Editing a nanobody against hemolysin expression modulating protein

The target is hemolysin expression modulating protein from Gammaproteobacteria, with this sequence: MKFIESIKDKENLQKKYLMRFRRCSSLDTLEKVFDSLRDKLSGKELDAMMSASDHRRAEITHNTLWDKVPASAWRNVK

The starting nanobody, numbered sequentially along its chain, is: QVQLVESGGGLVQAGGSLRLACIASGRTFGTNAMAWFRQAPGKEREFVAAIRILRPYPYYGESVKGRFTISRDNAKNTVYLQMNRLKPEDTAVYFCAALDLYGSSSIKSDDAEFWGQGTQVTVSS

Computed backbone of the complex, before any changes:
Amino acid sequence: MKFIESIKDKENLQKKYLMRFRRCSSLDTLEKVFDSLRDKLSGKELDAMMSASDHRRAEITHNTLWDKVPASAWRNVK
Amino acid sequence: QVQLVESGGGLVQAGGSLRLACIASGRTFGTNAMAWFRQAPGKEREFVAAIRILRPYPYYGESVKGRFTISRDNAKNTVYLQMNRLKPEDTAVYFCAALDLYGSSSIKSDDAEFWGQGTQVTVSS
Repeated sequence: MKFIESIKDKENLQKKYLMRFRRCSSLDTLEKVFDSLRDKLSGKELDAMMSASDHRRAEITHNTLWDKVPASAWRNVK
Repeated sequence: QVQLVESGGGLVQAGGSLRLACIASGRTFGTNAMAWFRQAPGKEREFVAAIRILRPYPYYGESVKGRFTISRDNAKNTVYLQMNRLKPEDTAVYFCAALDLYGSSSIKSDDAEFWGQGTQVTVSS
């Protein structure tokens, strides 16, 4: 139960930060928000934010929104 | 095609140090993280450490926290594992892996898309 709840909490945190990053339409803006959050966050919240930032970098790079980034998309993300 | 080549393994006395390297060649961007796993004889493959490729951020298995440091040289597509204060229980074949940490709640060997052939680390008492 605790393990399943921890997974759900991280997924919810990741979605929270993805929606925040979806306000960013450029990589430059995304990186500024990312740097600020990285300085403030720790633990599971930081981990969730790191995952969401990579997701949004992939979306901006490909000009496409995804629920799950396809594995092939990572080839072009910087 | 991604190829992962490990190096730096060997025999060392307990308390000593080793530095492993994993060099990625070919297409290196099918995944968003690189990791080290290890497997001792008769045991399951165990997560050791991982690092995100796009913006470096390290993760460590509980048994190695504070002793091992993972790092990346983006210019050379190389990931390092600095292993300090080695113990006999660190004896294993160490495998480099490329994997996707996006969306994953834990780091598992099942998440690895590519594996190296492994490098032997032996820590004598």

Every structure and binding outcome described here is a computational prediction, not a measurement.

What does F29Y + R52S do to the starting design? This mutant is predicted to bind much worse. In the starting design, binder F29 in CDR1 rests against target R75, while binder R52 in CDR2 forms salt bridges with target D47 and D54, lies against M50 and hydrogen bonds to S51. The mutant cannot be placed reliably on the target. Losing the arginine's reach and charge is a plausible cause, but the two edits are not tested separately.

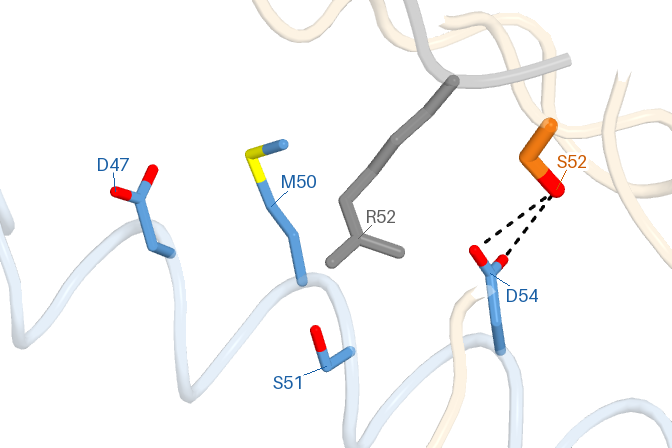
R52S beside target D47, M50, S51 and D54, with the old side chain in gray, the new one in orange and target residues in blue. Only one of the repeated predictions is pictured each time, with dashes for its possible hydrogen bonds; only those that persist from model to model count as bonds in the text.

How does N32Y in CDR1 fare? Predicted binding is far worse than for the baseline, the best design so far. Binder N32 sits against target W74, and with tyrosine there the binding mode becomes uncertain. An aromatic ring can pair well with tryptophan, but this spot may lack room for one.

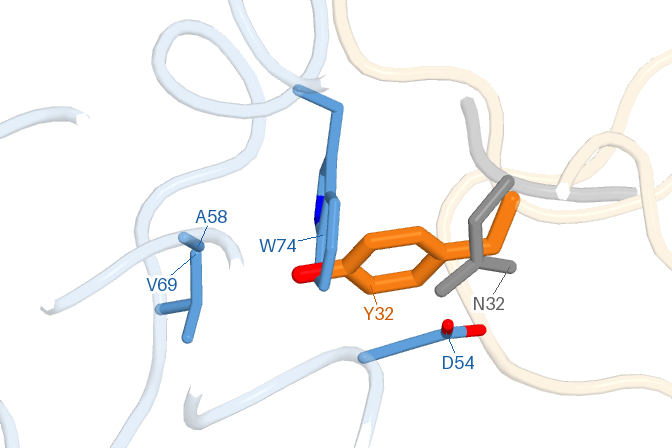
N32Y laid onto the earlier design's pose, near target D54, A58, V69 and W74.

What comes of G30E, also in CDR1? It is predicted to bind better and becomes the baseline. Binder G30 only grazes target A71, W74 and R75, and the glutamate likewise just brushes A71 and W74. Elsewhere, the backbone of binder G103 gains a hydrogen bond to target S51, while binder R52 loses its salt bridge to D47. The glutamate's own contacts do not explain the gain, which may come from a small adjustment of the loops.

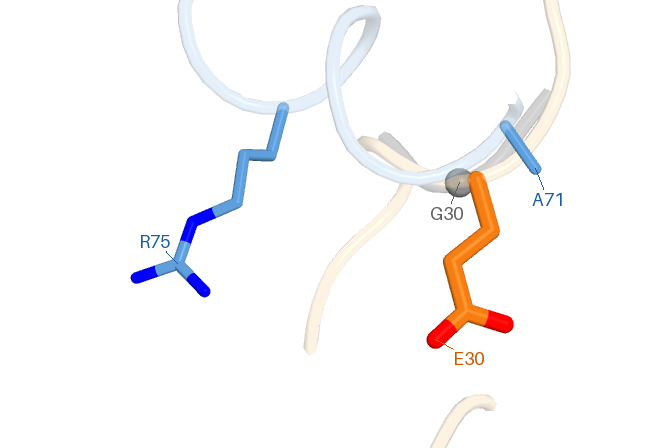
G30E with target A71 and R75.

What happens with Y59F in CDR2? The mutant is expected to bind much worse. Binder Y59 lies against target D47, and the phenylalanine version has no dependable placement. Only a hydroxyl is removed, so that group probably matters beside the acidic D47. It hydrogen bonds there in the starting design, although the present baseline does not show that bond.

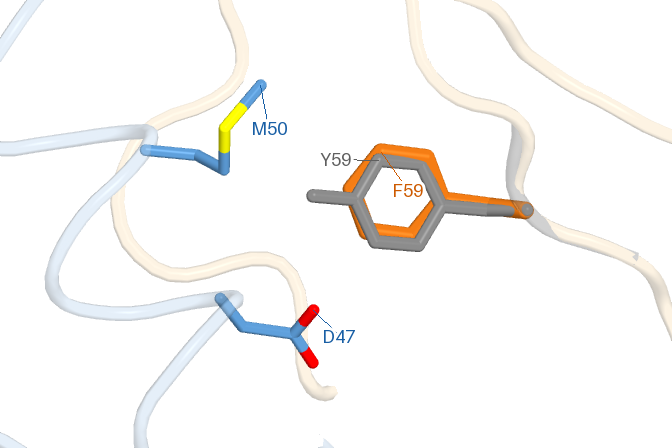
Y59F laid onto the earlier design's pose, near target D47 and M50.

What is the effect of R55S in CDR2? Far worse binding is predicted. Binder R55 makes a salt bridge with target E31, lies along F34 and R57, and hydrogen bonds to the backbone of K78. Serine removes a positive charge from beside target R57, but it is probably too short to keep the useful contacts, and no convincing complex emerges.

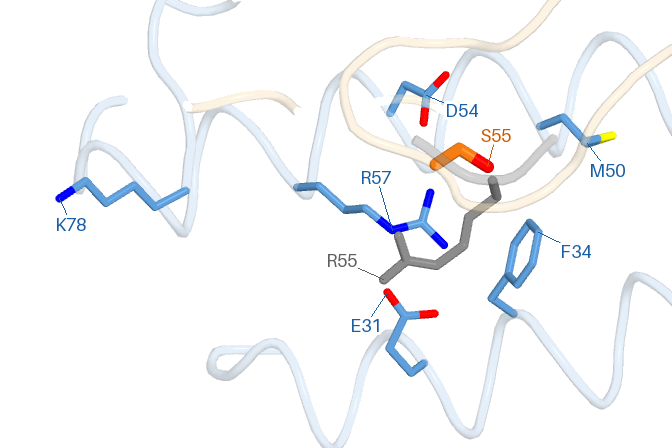
R55S among target E31, F34, M50, D54, R57 and K78.

How does T31I in CDR1 compare with the baseline? It is predicted to bind much worse. Binder T31 makes only glancing contact with target W74, yet with isoleucine the nanobody finds no clear position. So light a contact does not account for so large a loss. The threonine may instead help to shape its loop.

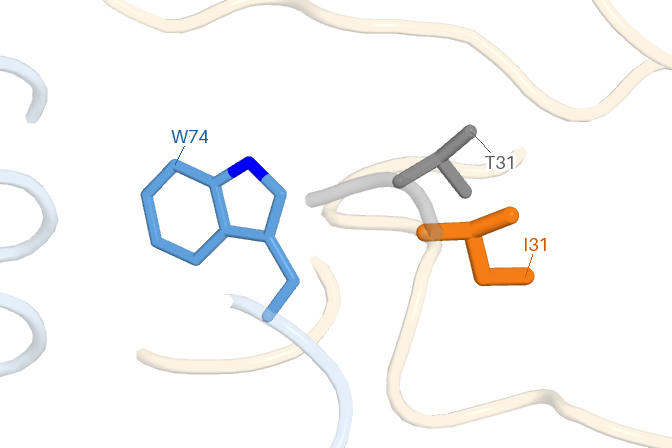
T31I laid onto the earlier design's pose, near target W74.

What about L54E in CDR2? Modelled binding is far worse. Binder L54 nestles among target D54, W74, V77 and K78, and the glutamate mutant yields no trustworthy arrangement. Although a lysine is nearby, the edit would put a negative charge beside an aspartate and against nonpolar side chains, which likely spoils a close hydrophobic fit.

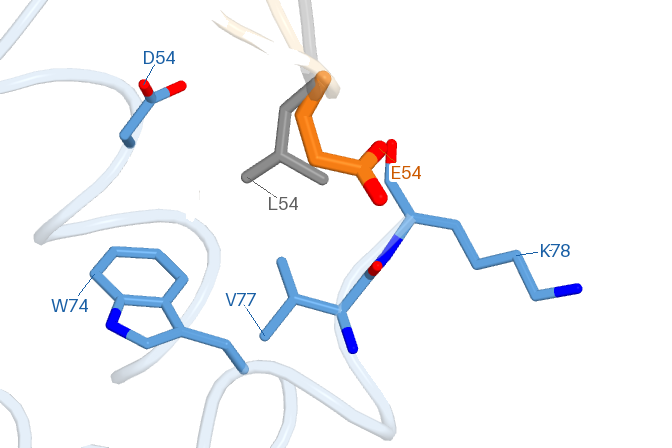
L54E laid onto the earlier design's pose, among target D54, W74, V77 and K78.

Where does R52W leave the design? This mutant is predicted to bind much worse. In the baseline, binder R52 lies against target M50 and S51, hydrogen bonds to S51 and pairs with D54. Tryptophan offers plenty of surface, but it is rigid and cannot make a salt bridge. Either property could explain why the complex is no longer modelled with confidence.

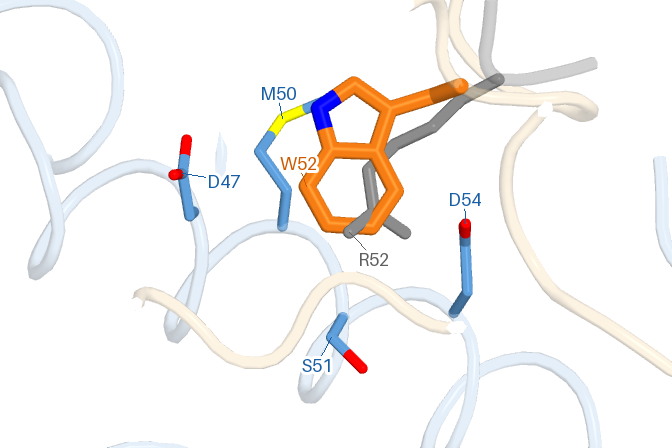
R52W beside target D47, M50, S51 and D54.

What does L54I do? It too is expected to bind far worse. Isoleucine matches leucine in size and hydrophobicity, yet the fit of binder L54 against target D54, W74, V77 and K78 gives way to an uncertain pose. Isoleucine branches closer to the backbone, so this result and L54E together suggest that the site needs leucine's shape as well as its nonpolar character.

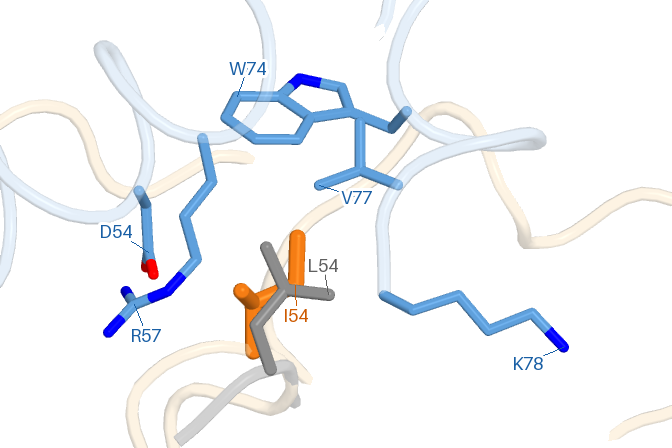
L54I laid onto the earlier design's pose, among target D54, R57, W74, V77 and K78.

How does T31D turn out? The prediction is for worse binding. Binder T31 skims target W74, whereas the aspartate skims A71 and gains no substantial partner. These faint contacts explain little, but with both a nonpolar and an acidic replacement losing ground, threonine may be serving the loop's conformation.

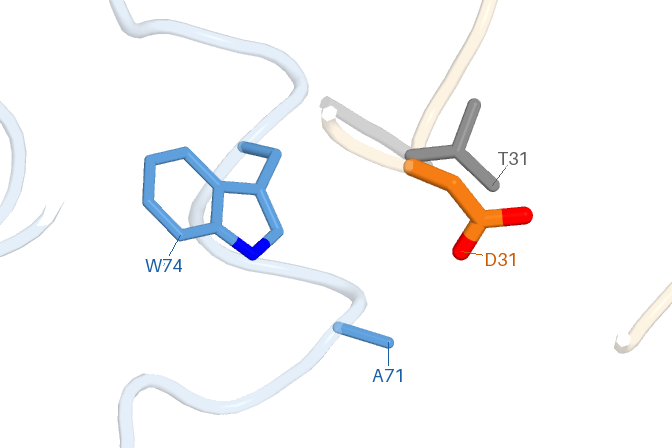
T31D with target A71 and W74.

What follows from Y59H? Predicted binding becomes much worse. Binder Y59 rests against target D47, while the shorter histidine hardly reaches it. Phenylalanine keeps the ring and histidine offers polarity, but neither puts a hydrogen bond donor as far out as tyrosine does, which may be what this site needs.

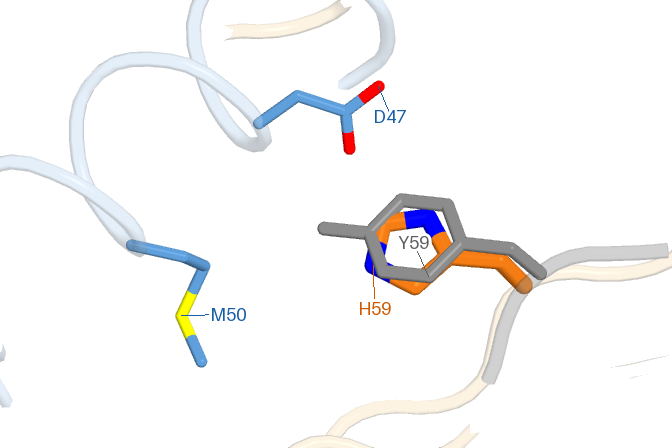
Y59H beside target D47 and M50.

What is the result of F29G + R55H? The pair is predicted to bind far worse, and its position on the target is unresolved. Binder F29 now makes only light contact with target W74 and R75, though glycine could loosen CDR1. At binder position 55, the shorter, mostly neutral histidine is unlikely to reach both target E31 and the K78 backbone. That agrees with R55S, but the share of each edit is unknown.

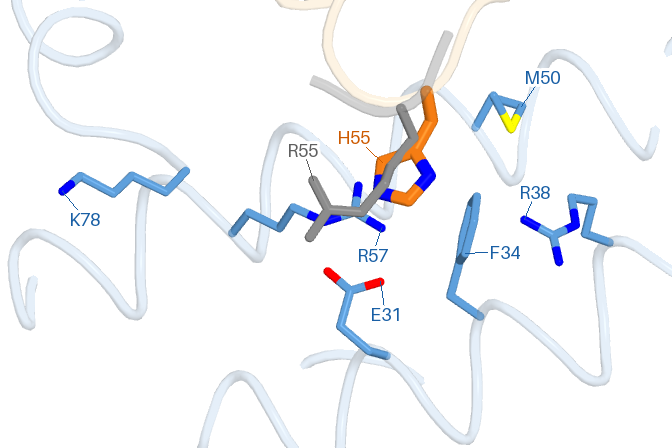
R55H among target E31, F34, R38, M50, R57 and K78.

What does G103H in CDR3 change? This mutant is predicted to bind better, so it becomes the baseline, with G30E retained. The backbone of binder G103 hydrogen bonds to target Q14 and S51. In place of those bonds, the histidine lies against target E11 and hydrogen bonds to it. Binder Y57 also comes to rest against target D47, and binder S104 gains a hydrogen bond to that same aspartate. A polar ring suits this polar stretch of helix, and the gain may reflect both the new side chain and its resettled neighbours.

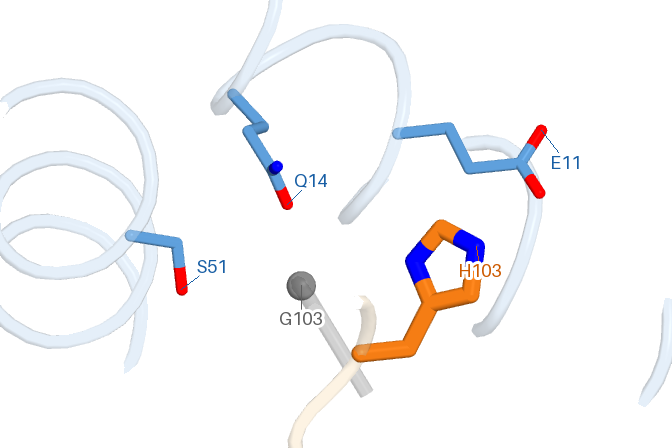
G103H with target E11, Q14 and S51.

How does T31I behave on this new baseline? Worse binding is predicted. The slight contact of binder T31 with target W74 disappears, the isoleucine finds no consistent partner, and the nanobody shifts. Binder F29 now leans on target R75, binder Y102 meets S51, and binder R52 hydrogen bonds to the D47 backbone. However, R52 loses its salt bridge to target D54 and its packing against S51, and binder N32 leaves W74. This supports the idea that T31 acts indirectly, by positioning other residues.

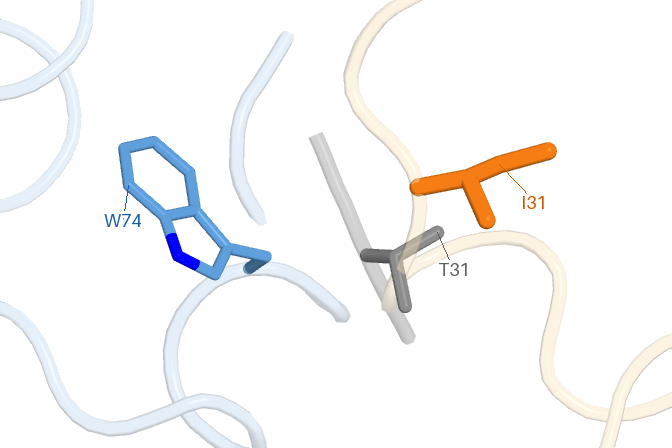
T31I near target W74.

What happens when the edits are R55Y + S104A? The mutant is expected to bind much worse, with no reliable binding mode. Tyrosine at binder position 55 could cover target F34, but it cannot replace the salt bridge to E31. Alanine at binder position 104 lacks the hydroxyl that serine offers to target D47. Either loss, or both, could be responsible.

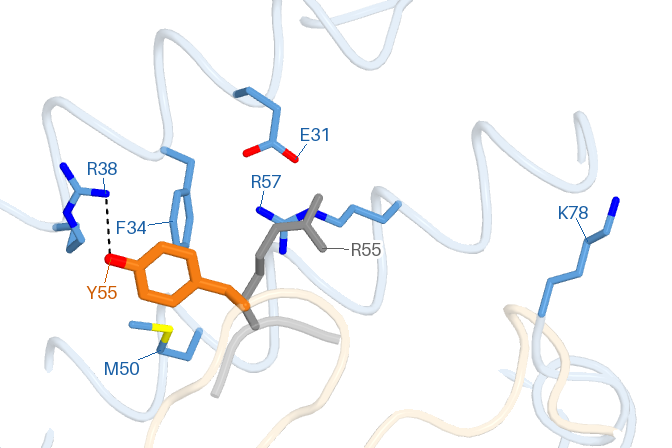
R55Y among target E31, F34, R38, M50, R57 and K78.

How does D100S in CDR3 fare? It is predicted to bind far worse. Binder D100 hydrogen bonds to target W74 in this baseline, and with serine the placement becomes doubtful. The shorter, uncharged side chain may be a poorer partner for the tryptophan's ring NH, or may support CDR3 less well.

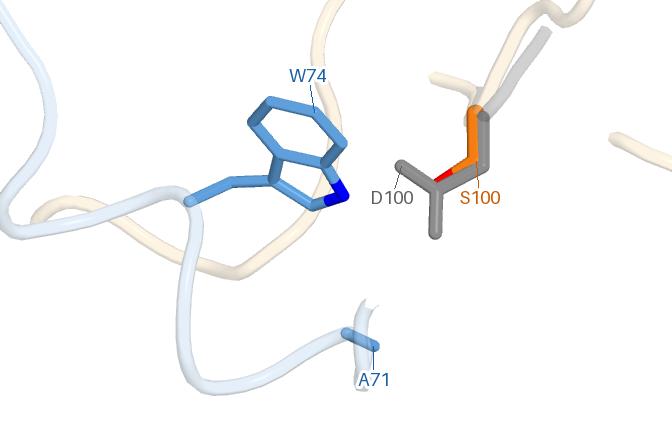
D100S laid onto the earlier design's pose, near target A71 and W74.

What do the CDR3 edits Y102E + S105W bring? Together they are predicted to bind better, and both join the baseline. Binder Y102 lies against target K68 and hydrogen bonds to the V69 backbone, whereas the glutamate uses its own backbone to bond with target S51. Binder R52 meanwhile loses its hydrogen bond to S51. Binder S105 touches only target K10, but tryptophan spreads across I7, K10 and E11. A broad ring suits the isoleucine and the carbon chains of the two charged residues, making it a plausible contributor, though neither edit is tested alone.

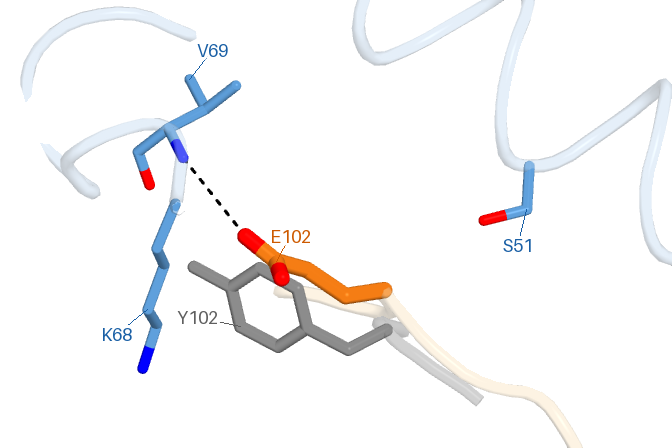
Y102E with target S51, K68 and V69.

What comes of R52Q? Much worse binding is predicted. Binder R52 still lies against target M50 and S51 and forms a salt bridge with D54, and the glutamine mutant has no settled position. Glutamine is polar and flexible but shorter and neutral. As with tryptophan, the result points to a need for a long, positively charged side chain.

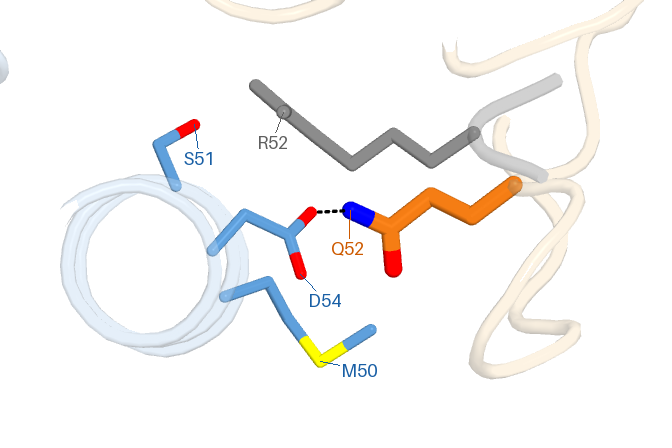
R52Q beside target M50, S51 and D54.

The best design overall carries G30E + Y102E + G103H + S105W. It is predicted to bind far better than the starting nanobody, and its interface is modelled with confidence. Its sequence is: QVQLVESGGGLVQAGGSLRLACIASGRTFETNAMAWFRQAPGKEREFVAAIRILRPYPYYGESVKGRFTISRDNAKNTVYLQMNRLKPEDTAVYFCAALDLEHSWSIKSDDAEFWGQGTQVTVSS

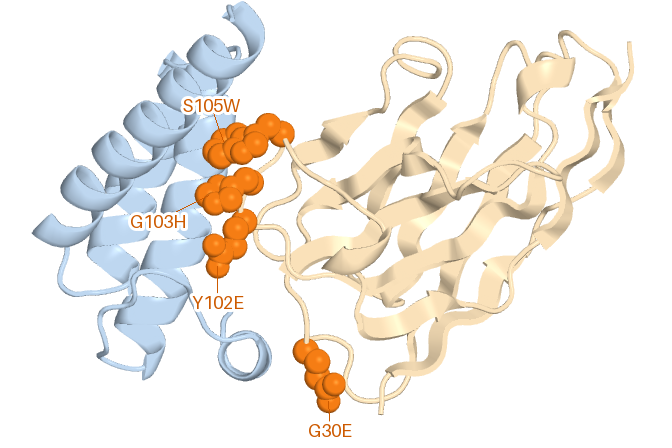
The whole final complex, with the target in pale blue, the binder in pale orange and the side chains that differ from the start as orange spheres.

What does this target want from a binder? The predictions favor an intact CDR2 at the heart of the interface. That means arginine at 52 for target D54, leucine at 54 against target W74 and V77, arginine at 55 for target E31 and the K78 backbone, and tyrosine at 59 for target D47. Binder Y57 covers target L46, D47 and M50, but is never varied. Around this core, the predictions favor keeping binder T31, N32 and D100, small polar residues near target A71 and W74.

The predicted gains come from CDR1 and CDR3. In the final model, binder E30 rests against target R75, binder H103 now hydrogen bonds to target Q14, and binder S104 keeps its bond to D47. A large aromatic at 105 covers target I7, K10 and E11, though it is favored only in combination with E102. The predictions argue against removing either CDR2 arginine's charge, adding a bulky ring at 32 or replacing T31 because it seems to touch so little. Even swaps as mild as L54I and Y59F are best avoided, as both are predicted to bind far worse.